Client: The target is an antitoxin from Actinomycetes: MTDGPSEEPRFSPRPRRTAPEAGRRDTENALTELRAIVRRTEIVRDAGRDHFADGHPAYDVASMVILRLASLLERPELNMAHGPLSEDEVVAIRTTRNIAAHAGYRGMNDDLFWAAVTVRVPDIVRRLLEHLDDDLDDA

The starting antibody Fv is: VH: QVQLVQSGAEVKKPGSSVKVSCKASGYTFTDYYISWVRQAPGQGLEWIGGILIIADITNYNAKFQGRVTITVDKSTTTAYMELSSLRSEDTAVYFCARSFSFVLIAFSIVWGQGTTVTVSS VL: DIQMTQSPSSLSASVGDRVTITCKASQSINELLAWYQQKPGKAPKFLIYAASNLYSGVPDRFSGSGSGTDFTLTISSLQPEDFATYFCQQAFGRFNTFGQGTKLEIK

Consultant: All structures and outcomes here are predicted rather than measured, so real binding may differ.

Client: With each chain numbered sequentially, what does heavy F102I do in the first round?

Consultant: It is predicted to be tolerated, without benefit. In CDR-H3, the phenylalanine lies against target A92, I93, A116, R120 and I124. Isoleucine keeps only A116 and R120, and heavy S101 loses its backbone hydrogen bond to target R120. The contacts do not explain why these losses cost so little. The starting design remains the current lead.

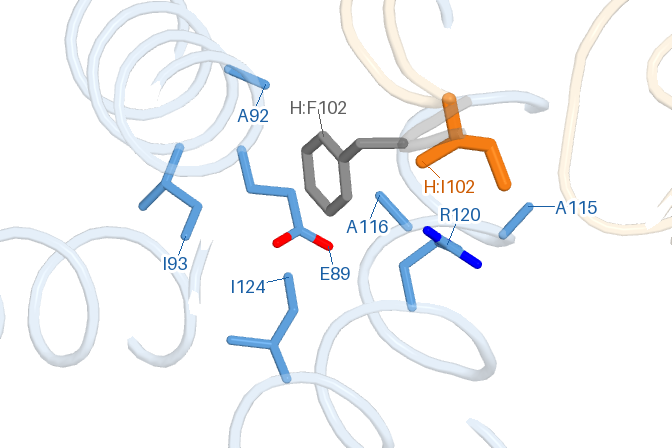
Heavy F102I near target A92, I93, A116, R120 and I124, with the old side chain gray, the new one orange and target residues blue. Each close-up shows one of several predicted models, with close polar atoms joined by dashes; the text goes by what most predictions agree on, which may be fewer bonds.

Client: What about heavy N59D, in CDR-H2?

Consultant: Predicted affinity is essentially unchanged, and the replacement is not kept. Asparagine only grazes target N109 and D111, and aspartate makes no lasting contact, suggesting a peripheral position.

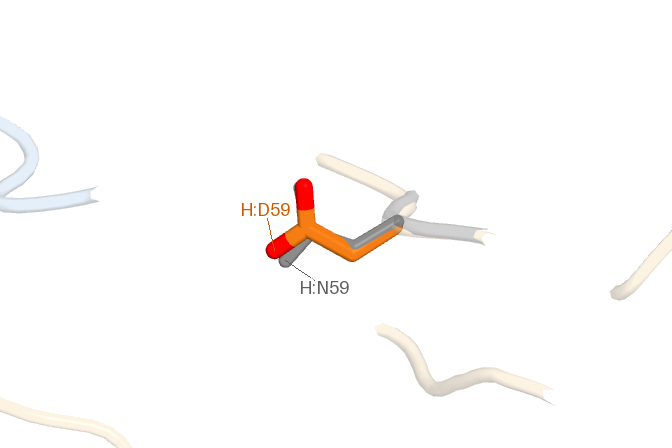
Heavy N59D, with the old binder laid onto the new pose and no target residue close enough to draw.

Client: And heavy N59F together with heavy L104D?

Consultant: The calculation disfavors the pair. The CDR-H3 leucine rests against target T96 and A116, whereas the variant cannot be placed reliably. Putting a carboxylate against that uncharged patch may be costly, but the new phenylalanine could share the blame.

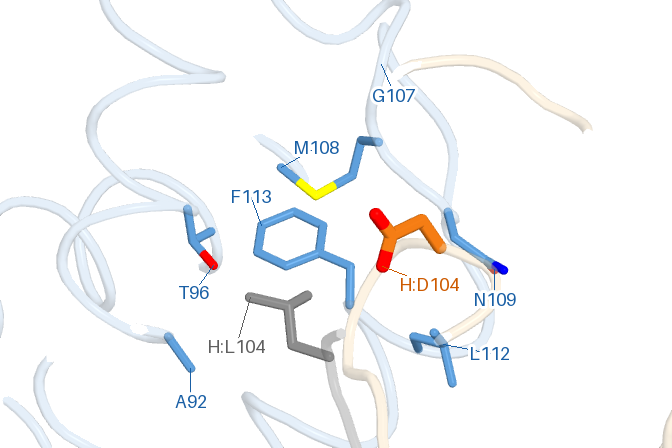
Heavy L104D laid onto the earlier design's pose, near target A92, T96, M108 and L112.

Client: How does heavy L104R fare alone?

Consultant: Predicted affinity rises sharply, and this becomes the current lead. Arginine trades leucine's partners, target T96 and A116, for I99 and G107. Heavy D31 gains a backbone hydrogen bond to target R120, heavy L52 also reaches that residue, and heavy I57 meets target L112. Arginine can pack with its long stem while leaving its charge exposed, which may let the whole binder settle differently.

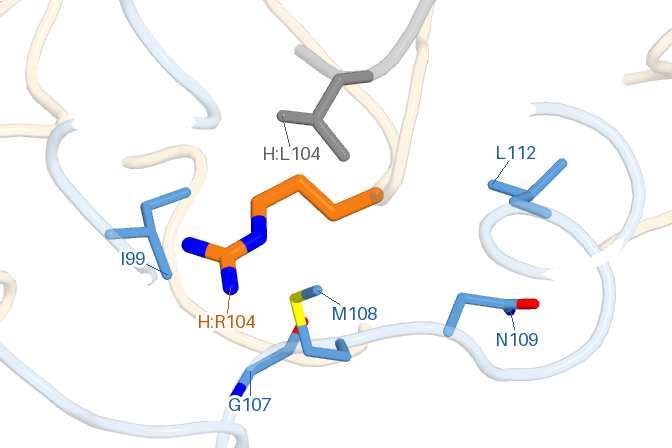
Heavy L104R near target I99, G107, M108, N109 and L112, with the old binder laid onto the new pose.

Client: What happens with heavy F102Y plus light S56T?

Consultant: They are predicted to be very damaging, with no dependable binding arrangement. In the current lead, heavy F102 nestles among target I66, I93, T96, A116, R120, V121 and I124, while light S56, in CDR-L2, makes a backbone hydrogen bond to target E87. Tyrosine's hydroxyl may suit that largely nonpolar pocket poorly, though the two effects cannot be separated.

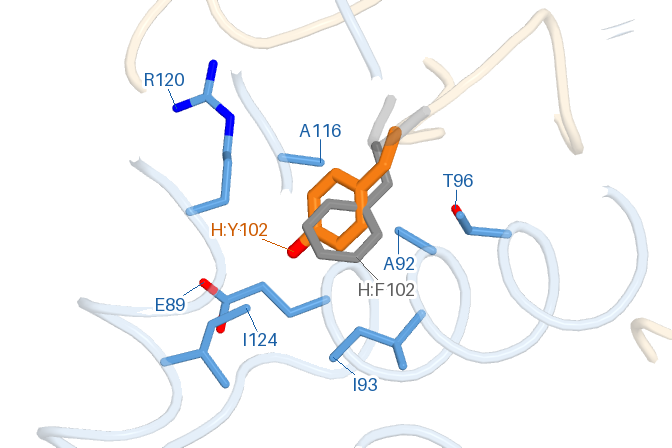
Heavy F102Y among target I93, T96, A116, R120 and I124.

Client: And heavy V103M, next door in CDR-H3?

Consultant: Predicted affinity falls steeply. Methionine keeps valine's contacts with target I66, M108 and F113 and its backbone pairing with N109, exchanging T96 for I99. Light S56 gains a hydrogen bond to target E87, but heavy L52, heavy I57 and light Y55 lose their links to target R120, L112 and D88, respectively. Perhaps the longer side chain nudges the binder out of position.

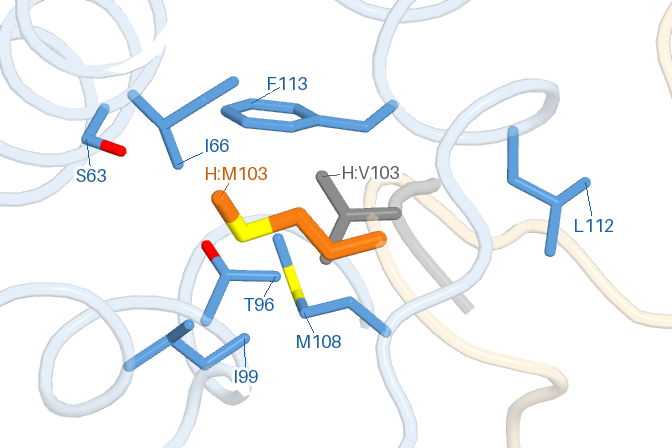
Heavy V103M beside target I66, T96, I99, M108 and F113.

Client: The next round combines heavy I109T with light N30M. How does it compare?

Consultant: It is favored by the calculation, and both replacements join the current lead. In CDR-H3, threonine preserves isoleucine's contact with target D88 and adds a hydrogen bond, a natural match for a carboxylate. In CDR-L1, methionine lies against target H102 and A103, which asparagine only brushes. Light S56 also gains a hydrogen bond to target E87, although heavy Y32, Y33 and V103 lose some packing. Neither replacement can take sole credit.

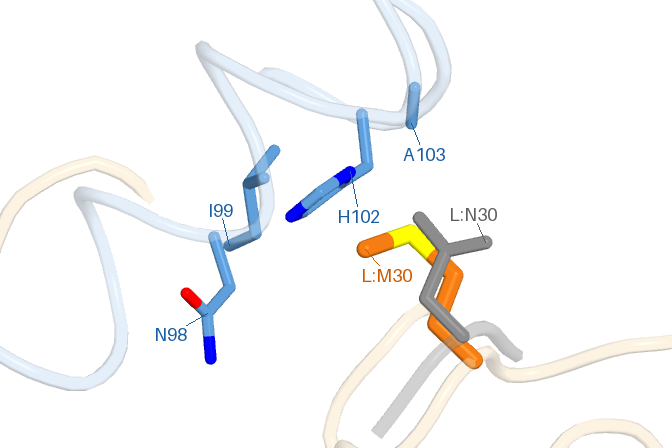
Light N30M near target N98, I99, H102 and A103.

Client: What of heavy F100K with heavy F102Q?

Consultant: The calculation strongly disfavors them and yields no trustworthy complex. In the current lead, heavy F100 covers target D88, E89, A92, R120 and I124, while heavy F102 fills the neighboring pocket. Swapping both CDR-H3 rings for flexible polar side chains probably removes much of the hydrophobic core, with each one's share unknown.

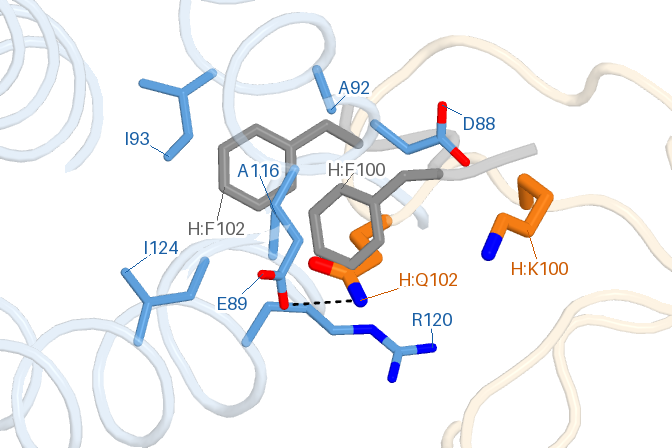
Heavy F100K and F102Q near target D88, E89, A92, I93, R120 and I124.

Client: How about heavy D31W, in CDR-H1?

Consultant: Predicted affinity holds about level, so the current lead stands. Aspartate sits near the likewise negative target D123. Tryptophan keeps the backbone hydrogen bond to target R120, leans on R120 and D123, and hydrogen bonds to E89. However, heavy F102 loses contact with target R120, which may offset those gains.

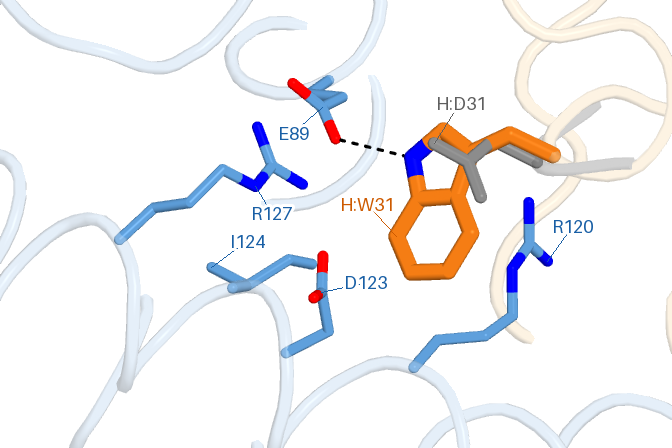
Heavy D31W beside target E89, R120, D123, I124 and R127.

Client: What does heavy R104L do?

Consultant: Restoring leucine is predicted to be highly damaging. It still touches target I99, but lacks arginine's packing and hydrogen bond with the target G107 backbone. Heavy F100 also loses target I124, and light F92 loses target R106. Arginine's reach and polar tip plausibly suit this target loop better.

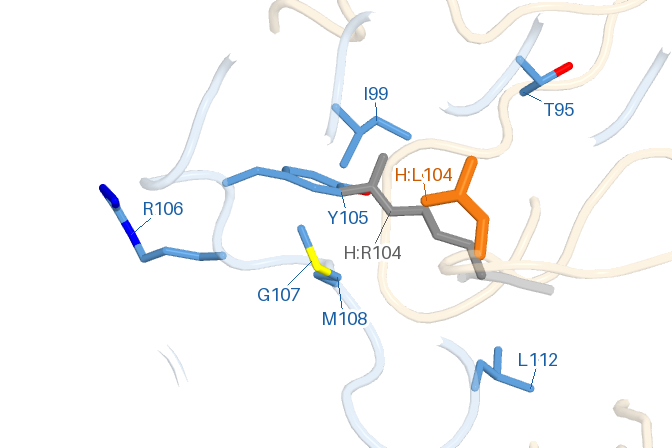
Heavy R104L near target I99, R106, G107 and M108.

Client: And heavy D31R?

Consultant: This is predicted to be advantageous and enters the current lead. Arginine retains the backbone hydrogen bond to target R120, replaces the like-charge pairing at D123 with a salt bridge, and rests against R127. That bridge apparently outweighs the nearby positive charges of target R126 and R127.

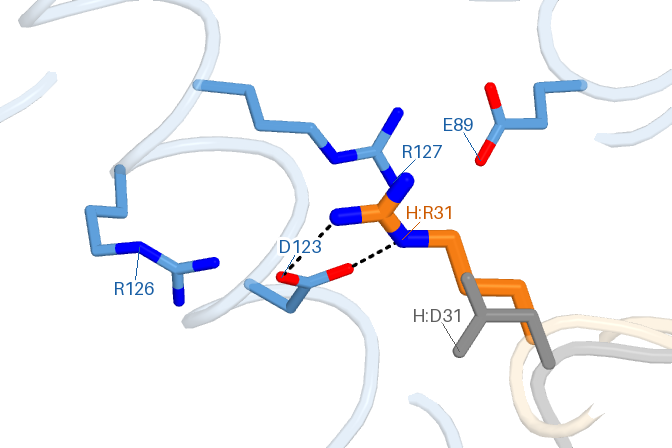
Heavy D31R beside target E89, D123, R126 and R127.

Client: What follows from heavy R31N plus heavy R104P?

Consultant: Predicted affinity falls a long way. Asparagine touches target R120 but gives up both the hydrogen bond there and the D123 salt bridge. Proline contacts target M108, N109 and L112 instead of I99, and may distort CDR-H3. Heavy F102 gains target A92, while heavy L52, F100 and S101 lose interactions. Either replacement could be responsible.

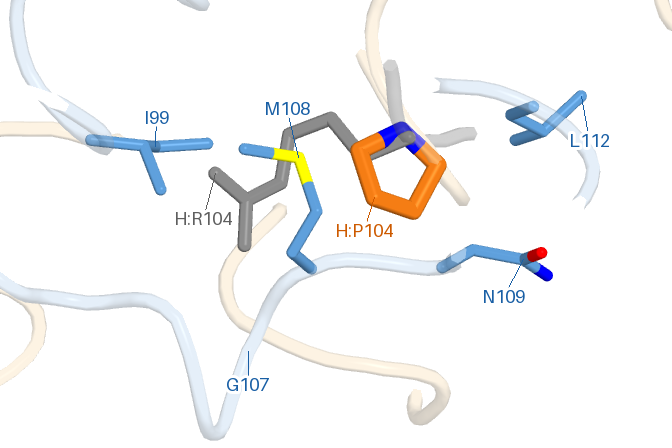
Heavy R104P near target I99, G107, M108, N109 and L112.

Client: How does heavy F102Y do alongside heavy I105F?

Consultant: The combination is disfavored by the calculation. Tyrosine gains target A92 and a backbone pairing with F113 but loses I66 and V121, suggesting an altered seat in the pocket. The new CDR-H3 phenylalanine meets target T95, whereas isoleucine only skims L112, and heavy F100 loses target I124. The hydroxyl is again a suspect, but is never tested alone.

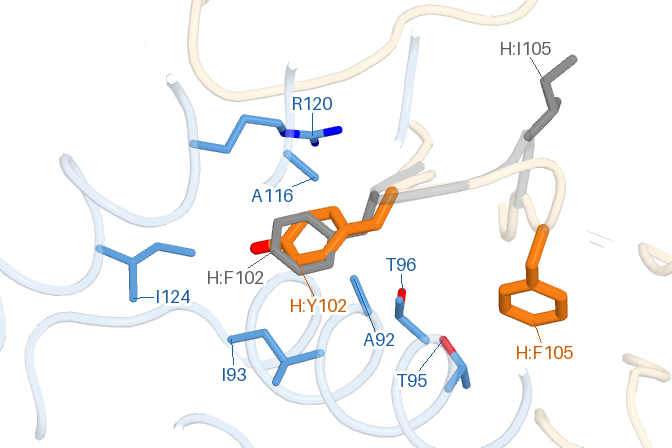
Heavy F102Y and I105F near target A92, I93, T95, T96, A116 and R120.

Client: And heavy R98H, at the base of CDR-H3?

Consultant: It is predicted to be severely damaging. Arginine's salt bridge with target D88 becomes a hydrogen bond, and heavy Y32 loses its hydrogen bond to target S86. Histidine, shorter and mostly neutral, is probably a poorer partner for that acid.

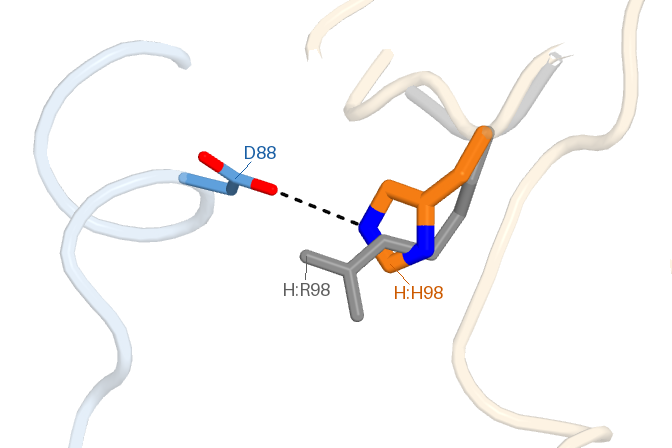
Heavy R98H beside target D88.

Client: Which design ranks highest overall?

Consultant: The one carrying heavy D31R, L104R and I109T with light N30M, whose predicted affinity is far above the starting design's: VH: QVQLVQSGAEVKKPGSSVKVSCKASGYTFTRYYISWVRQAPGQGLEWIGGILIIADITNYNAKFQGRVTITVDKSTTTAYMELSSLRSEDTAVYFCARSFSFVRIAFSTVWGQGTTVTVSS VL: DIQMTQSPSSLSASVGDRVTITCKASQSIMELLAWYQQKPGKAPKFLIYAASNLYSGVPDRFSGSGSGTDFTLTISSLQPEDFATYFCQQAFGRFNTFGQGTKLEIK

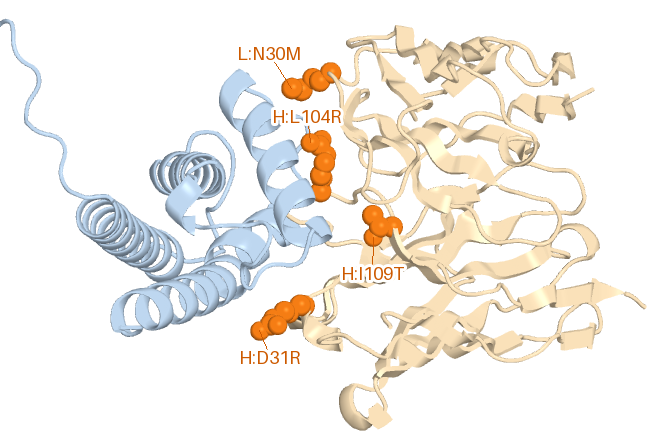
The whole final complex, with the target pale blue, the binder pale orange and side chains differing from the start as orange spheres.

Client: So what does this target want from a binder?

Consultant: The predictions favor a hydrophobic CDR-H3 center: phenylalanines at heavy 100 and 102 against the target helices bearing A92 and I124, and a compact valine at heavy 103 beside target M108 and F113. Around it, they favor arginine at heavy 98 for target D88, at heavy 31 for target D123, and at heavy 104 along target I99. Heavy T109, which hydrogen bonds to target D88, and light M30 are supported only as a pair.

They argue against methionine at heavy 103, leucine at heavy 104 and histidine at heavy 98. Less certainly, because the evidence comes from combined replacements, they also disfavor polar groups at heavy 100 and 102, and aspartate or proline at heavy 104.